# Fitting a helical minibinder to a cytochrome c domain

The site on this cytochrome c domain-containing protein, from an Acidobacteriota bacterium, posed a problem of mixed chemistry. Valines, a methionine and a tryptophan lay among glutamates, lysines and threonines, so a binder had to cover greasy surface without stranding the polar groups beside it.

Target sequence: MRIQIAFGVLVVLAAPAHAAQDVPDPSTDREFSAKLTVCNECHGANGVRKNATIPVIGGQPENYLVKQLHDFERGDRHDEVMPWMAKTLTPQELGVAAAYFAKQKWPARSAAAASTPPPPGVAVCQACHAMDFVGARQADGTAAPRLAGQGYQYLVEAMRRFAEGERKNNDIMTKMMGAMSPADREAMARYLSGL

Starting minibinder, 84 residues: MDSEDQLLEAKITLKAMLALKDFYMKDPGGKISENNRKSLLEFVTFYRKRLLKLMKENKLIREDKEIQEKKKELEEFIEWLKKR

In silico complex, binder last:
Amino acid sequence: MRIQIAFGVLVVLAAPAHAAQDVPDPSTDREFSAKLTVCNECHGANGVRKNATIPVIGGQPENYLVKQLHDFERGDRHDEVMPWMAKTLTPQELGVAAAYFAKQKWPARSAAAASTPPPPGVAVCQACHAMDFVGARQADGTAAPRLAGQGYQYLVEAMRRFAEGERKNNDIMTKMMGAMSPADREAMARYLSGL
Amino acid sequence: MDSEDQLLEAKITLKAMLALKDFYMKDPGGKISENNRKSLLEFVTFYRKRLLKLMKENKLIREDKEIQEKKKELEEFIEWLKKR
């Protein structure tokens, strides 16, 4: 009997099944569940509360959330708090957290939200953020975030950080915000927050 | 950002950090990976320093009894993280 196990060809290490073994599950991973609880303490249940400069993240495009968490972790996006939070996530936890928040419903429009006329130049913003400002996937696989109904103070601060070079994690946004005066940025933020 | 908004953000941020304290320090005593311990220690130490600055600059924060109580809990968490 010389038919050994000439199976050297059968051994194919191909398999997405190995990736599934490392997916964190908050129902069984109590440390990951605690990390999600921390997200909700600042961003509200399901990420849908806006407070001062803390943005709504529930209902944002998943690819946007993934990119921002990576950019915080790497130091490509500055903030006093979010870089430290992002560093506590494993790569797998980051992906699951982004997916979790992306599928939440964006909060209902506040009854107190004021409407303002669209500022001049709003159509340029709509090219990437969608006509209704709900965000859109970009051709390069990234996403422009939802702006409609985002917190006013967050929008003003985010636009200022792009304009002044504190936030450089998107070259197009840096260029566009840099071309707007502070007053024009504030008018745009007021319009967007009221949608 | 006005003084009341700063107070609200400080309370929210402290509550989030103390949720981690409650998880790790509760019965039966939390296991924490060395990587997570180091990251959390840096985080809570940085925020304690920011909180002291906010208390210096904002009377509402400085005089708030909930802030004062939660700052003590944050300091307990920092000491716990140092010793793990």

Every structure and binding outcome here was a prediction drawn from a modelled interface, not a measurement. Each candidate was made from, and compared with, the best design so far, called the parent.

## Ala16Met

Predicted affinity after Ala16Met stood far below the parent's. Ala16, on the binder's first helix, had rested against target Glu41, and with methionine no reliable binding arrangement emerged. The longer side chain probably lacked room where the helix approached the target. The swap was dropped.

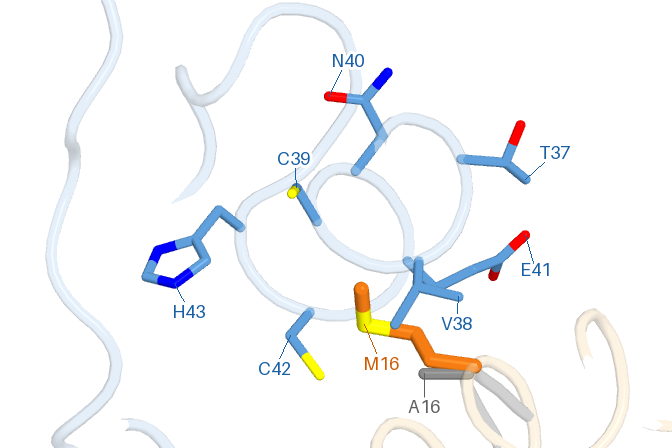
Ala16Met laid onto the parent's pose, with the old side chain gray, the new one orange, and target residues including Val38, Glu41 and Cys42 blue. Dashes in these pictures mark polar contacts in a single prediction; the text counts only contacts that most of the models share.

## Phe43Arg

The Phe43Arg candidate was predicted to bind more weakly than the parent. Phe43, on the binder's second helix, had nestled against target Val81, Trp84 and Met85, whereas the arginine version could not be placed with confidence. A charged group is costly to strip of water, and this nonpolar patch likely offered little in return. Phenylalanine stayed.

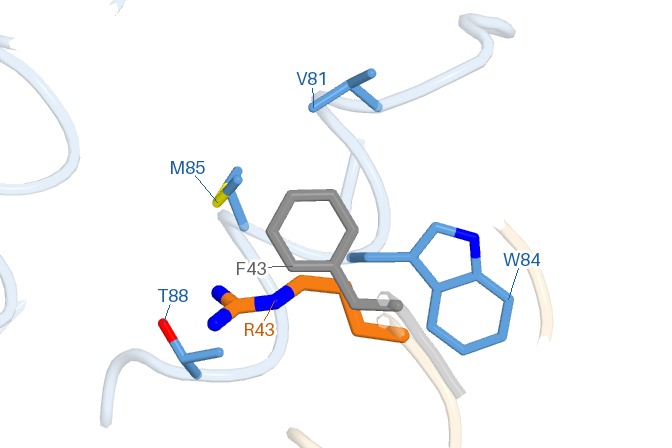
Phe43Arg beside target Val81, Trp84, Met85 and Thr88.

## Phe23Arg and Phe46Ser

The computed binding outlook for Phe23Arg with Phe46Ser was strongly negative. Binder Phe23, on the first helix, had covered target Arg30, Glu31 and Ala34, while binder Phe46, on the second, had leaned on target Trp84. Without these rings the docking became uncertain. Lost packing was a plausible cause, though neither swap could be blamed alone, and both were discarded.

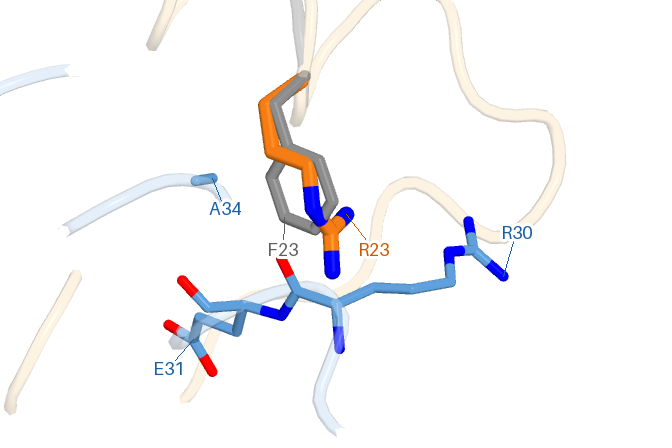
Phe23Arg laid onto the parent's pose, with target Arg30, Glu31 and Ala34.

## Leu40Asp

Leu40Asp left predicted affinity severely compromised. Leu40, on the binder's second helix, had pressed against target Thr88, and aspartate gave no dependable model of the complex. The short carboxylate presumably removed nonpolar contact while putting charge in a sheltered spot. The parent was retained.

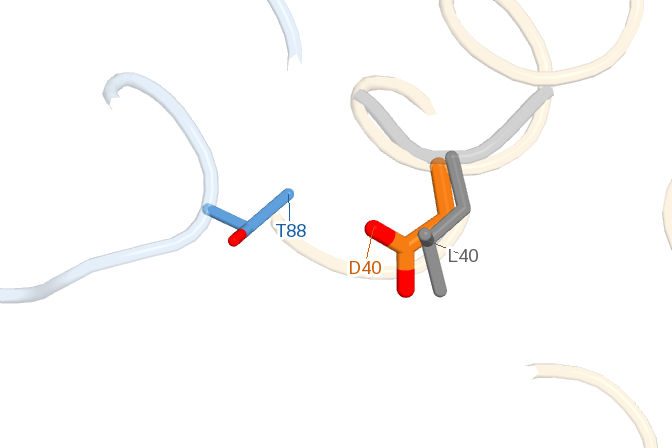
Leu40Asp laid onto the parent's pose, next to target Thr88.

## Glu9Gln and Phe46Asn

Modelled affinity after Glu9Gln and Phe46Asn fell below the parent's. Glu9, on the binder's first helix, had hydrogen-bonded to target Thr53, and binder Phe46 had met target Trp84. One amide removed a charge and the other a ring, but no trustworthy complex showed which loss mattered. Neither swap was kept.

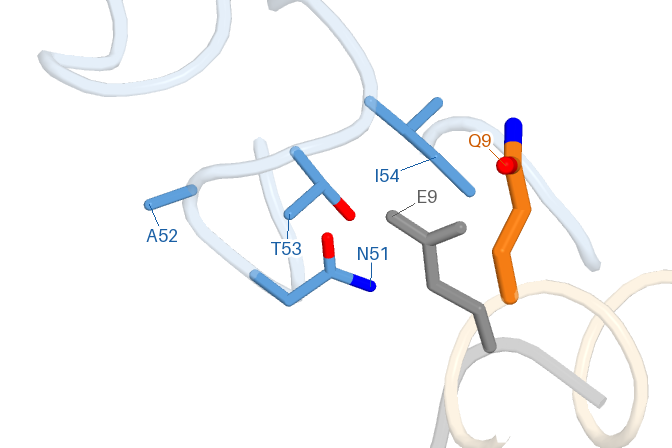
Glu9Gln by the target loop from Asn51 to Ile54.

## Phe46Trp

Binding of the Phe46Trp candidate was computed to be weaker than the parent's. Tryptophan preserved aromatic character at the position facing target Trp84, yet the binder's placement became unreliable. Its fused rings may have been too bulky there, and the starting design remained the parent.

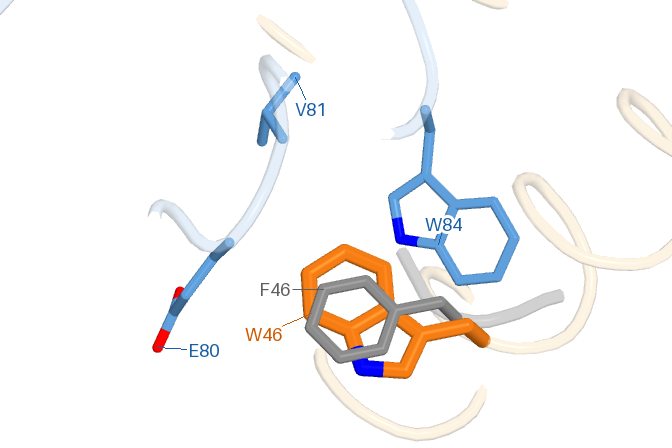
Phe46Trp with target Glu80, Val81 and Trp84.

## Tyr24Met and Phe43Ile

For Tyr24Met with Phe43Ile, the predicted binding outlook was sharply negative. Tyr24, on the binder's first helix, had both touched and hydrogen-bonded to target Glu31. Methionine lacked its hydroxyl, while isoleucine lacked the flat face that binder Phe43 had offered target Val81, Trp84 and Met85. Either change could have explained the absence of a convincing complex, and both were set aside.

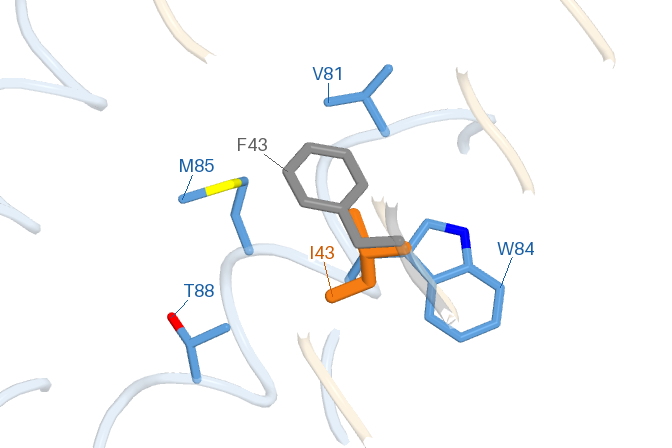
Phe43Ile laid onto the parent's pose, among target Val81, Trp84, Met85 and Thr88.

## Phe46His

With Phe46His, predicted affinity was greatly improved. Histidine still lay against target Trp84, and it added hydrogen bonds to that residue and to the backbone of target Glu80. A compact ring bearing polar nitrogens apparently suited this spot better than phenylalanine or the larger tryptophan.

Elsewhere, binder Asp5, Ala16 and Leu20 gained contact with target Ala52, Val38 and Ala34, respectively, while binder Arg50 lost its salt bridge to target Glu80. This candidate became the parent.

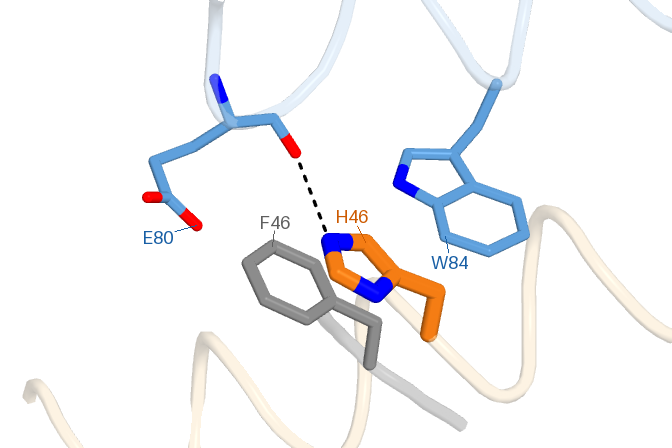
Phe46His alongside target Glu80 and Trp84.

## Ile12Leu and Phe23Tyr

Expected affinity after Ile12Leu and Phe23Tyr stood below that of the new parent. Ile12, on the binder's first helix, had touched target Cys42, Asn51 and Ile54, and the differently branched leucine missed Ile54. Binder Tyr23 kept the old ring's contacts and hydrogen-bonded to the backbone of target Glu31. Binder Leu8 also reached target Asn51, while binder Asn36 stopped packing against target Glu31. The losses seemingly outweighed the gains, though the swaps' effects could not be separated. Neither advanced.

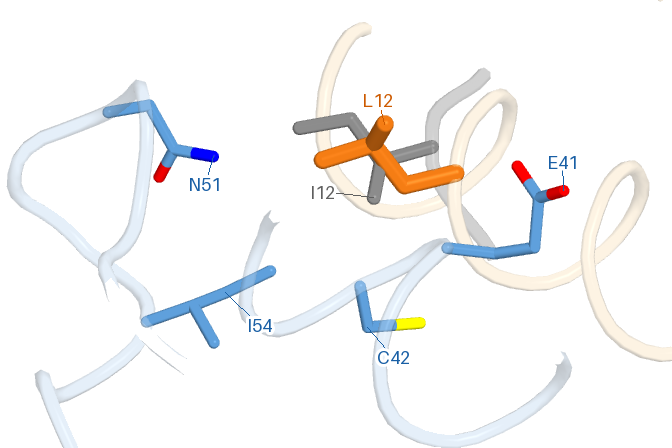
Ile12Leu near target Glu41, Cys42, Asn51 and Ile54.

## Glu9Ala

The Glu9Ala candidate was predicted to bind far more weakly than the parent. In that parent, binder Glu9 had lain along target Ala52 and Ile54 and hydrogen-bonded to the side chain and backbone of target Thr53. Alanine made no lasting contact, and binder Asp5 slipped off target Ala52. A methyl group was probably too short to hold this loop, and glutamate stayed.

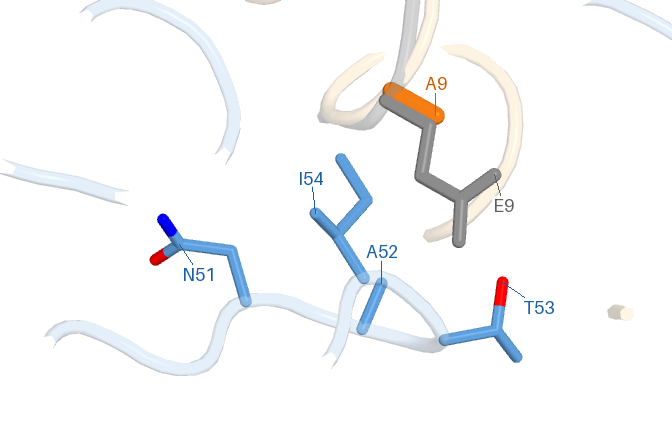
Glu9Ala facing target Asn51, Ala52, Thr53 and Ile54.

## Phe43Val

The modelled binding outlook for Phe43Val was strongly negative. Binder Phe43 had spanned target Val81, Trp84, Met85 and Thr88, and valine left the docking unresolved. Since valine is also nonpolar, the result suggested that this patch needed the ring's size and shape as well as its greasiness. The swap was rejected.

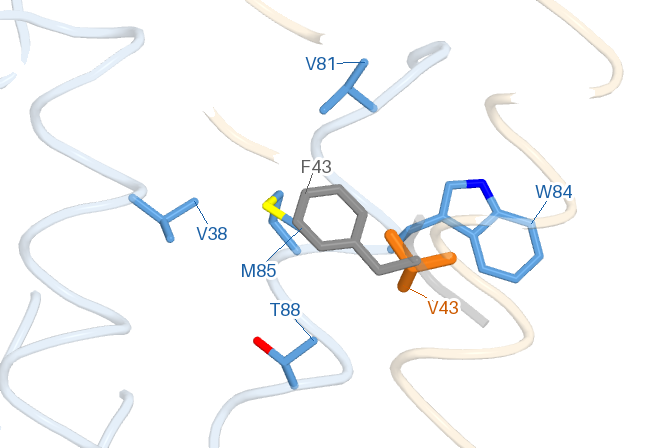
Phe43Val amid target Val38, Val81, Trp84, Met85 and Thr88.

## Ile32Val and Asn35Arg

Predicted affinity was improved by Ile32Val with Asn35Arg. Position 32, in a binder loop, only grazed target Glu31 before and after. On the binder's second helix, Asn35 had lacked a stable partner, but arginine reached target Thr90 and hydrogen-bonded to the backbone of target Thr88 and Leu89, despite the like charge of target Lys35 nearby.

Arginine is long and readily donates hydrogen bonds to backbone carbonyls, which may have helped, but neither swap was tested alone. Both passed into the new parent.

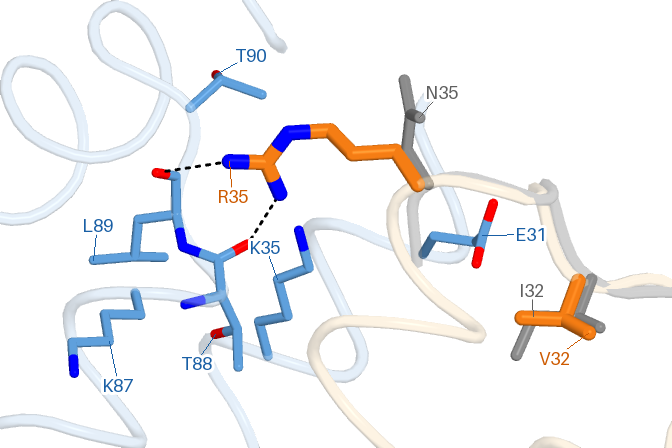
Asn35Arg and Ile32Val with target Glu31, Lys35 and Lys87 through Thr90.

## Phe23Tyr

Computed affinity after Phe23Tyr alone stood below the parent's. Tyrosine stayed against target Arg30 and Ala34 and formed hydrogen bonds with target Arg30 and Ser33. However, it gave up packing on target Glu31, and binder Ala16 lost touch with target Val38. In both Tyr23 candidates, new hydrogen bonds may have failed to repay the cost of taking a hydroxyl out of water. Phenylalanine was kept.

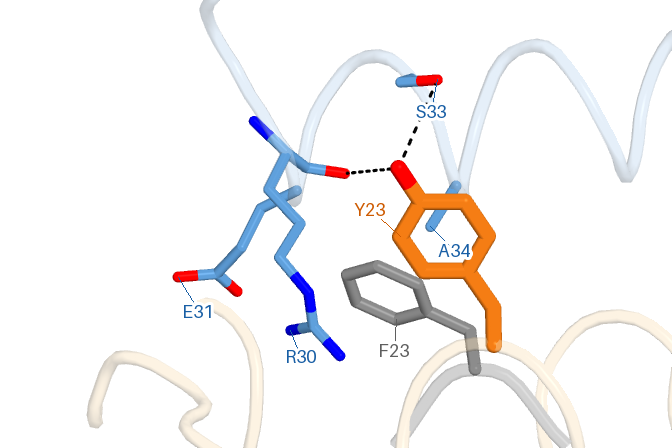
Phe23Tyr beside target Arg30, Glu31, Ser33 and Ala34.

## Glu9Tyr

Binding of the Glu9Tyr candidate was predicted to be roughly on par with the parent's. Tyrosine retained contact with target Ile54 but lost the hydrogen bond to target Thr53, and binder Ala16 parted from target Val38. Set beside the alanine result, this suggested that reaching the loop mattered more than charge or that particular bond. The parent was unchanged.

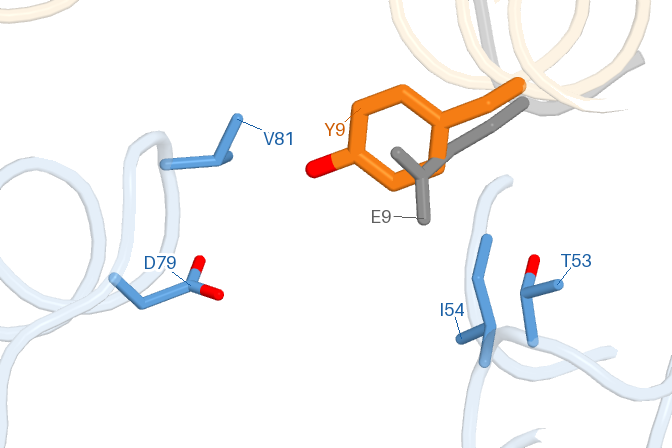
Glu9Tyr with target Thr53, Ile54, Asp79 and Val81.

## Ser39Pro

The predicted binding outlook for Ser39Pro was positive. On the binder's second helix, serine and proline both sat against target Thr88, and binder Arg35 lost its hydrogen bond to that residue's backbone. The contacts therefore did not explain the gain. Proline often disrupts helices, but here its rigid, nonpolar ring may have favored a useful local shape. This candidate became the parent.

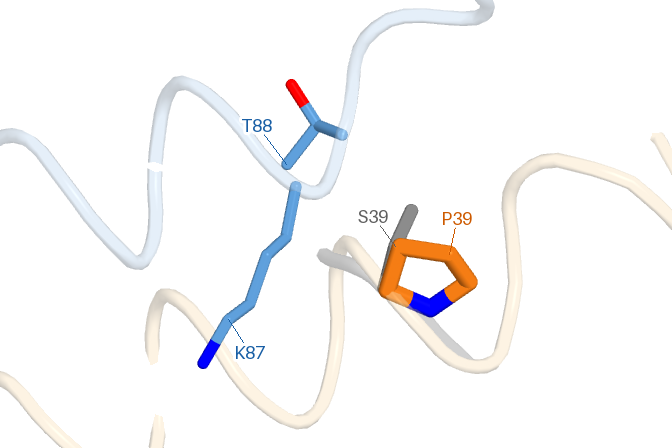
Ser39Pro next to target Lys87 and Thr88.

## Arg50Tyr

Arg50Tyr left predicted affinity essentially unaltered. Both side chains reached from the binder's second helix to lie against target Glu80. Binder Asp27 gained a salt bridge to target Arg30, and binder His46 a hydrogen bond to target Glu80, without clear net benefit. Positive charge at position 50 thus seemed dispensable, but the swap was not adopted.

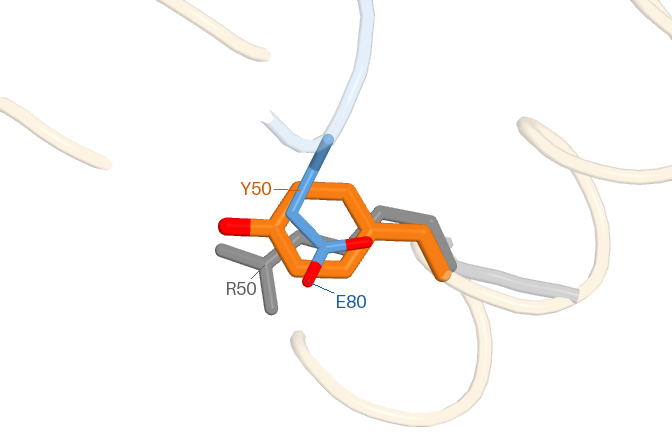
Arg50Tyr opposite target Glu80.

## The resulting design

The best design carried Ile32Val, Asn35Arg, Ser39Pro and Phe46His. It was predicted to bind far better than the start, with a confidently modelled interface.

Final sequence: MDSEDQLLEAKITLKAMLALKDFYMKDPGGKVSERNRKPLLEFVTHYRKRLLKLMKENKLIREDKEIQEKKKELEEFIEWLKKR

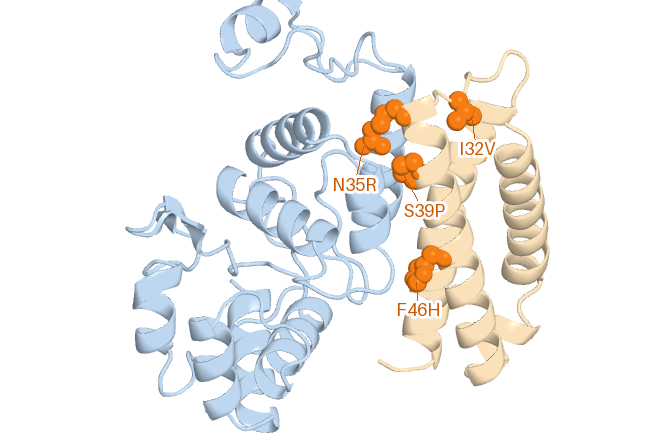
The whole final complex, with the target pale blue, the binder pale orange and the side chains that differ from the start as orange spheres.

## What this target wanted from a binder

On the binder's second helix, the predictions favored a broad nonpolar ring, Phe43, against target Val38, Trp84, Met85 and Thr88, and a compact polar ring, His46, bonding to target Trp84 and the Glu80 backbone. They also favored nonpolar binder Pro39 and Leu40 over target Thr88, and binder Val32 and Arg35 as a pair, with the arginine reaching target Leu89 and Thr90.

On the binder's first helix, they favored small Ala16 near target Val38 and Glu41, and Phe23 over target Arg30, Glu31 and Ala34. Binder position 9 appeared to need enough length to reach target Ile54, which glutamate and tyrosine both supplied. Binder Ile12 and Tyr24 remained in the interface but were changed only alongside other swaps.

The predictions argued against bulk at binder position 16, aspartate at 40, arginine or a small branched residue at 43, tryptophan at 46, alanine at 9 and tyrosine at 23. Extra hydrogen bonds alone did not ensure better predicted binding, and had to be weighed against the packing that a swap gave up.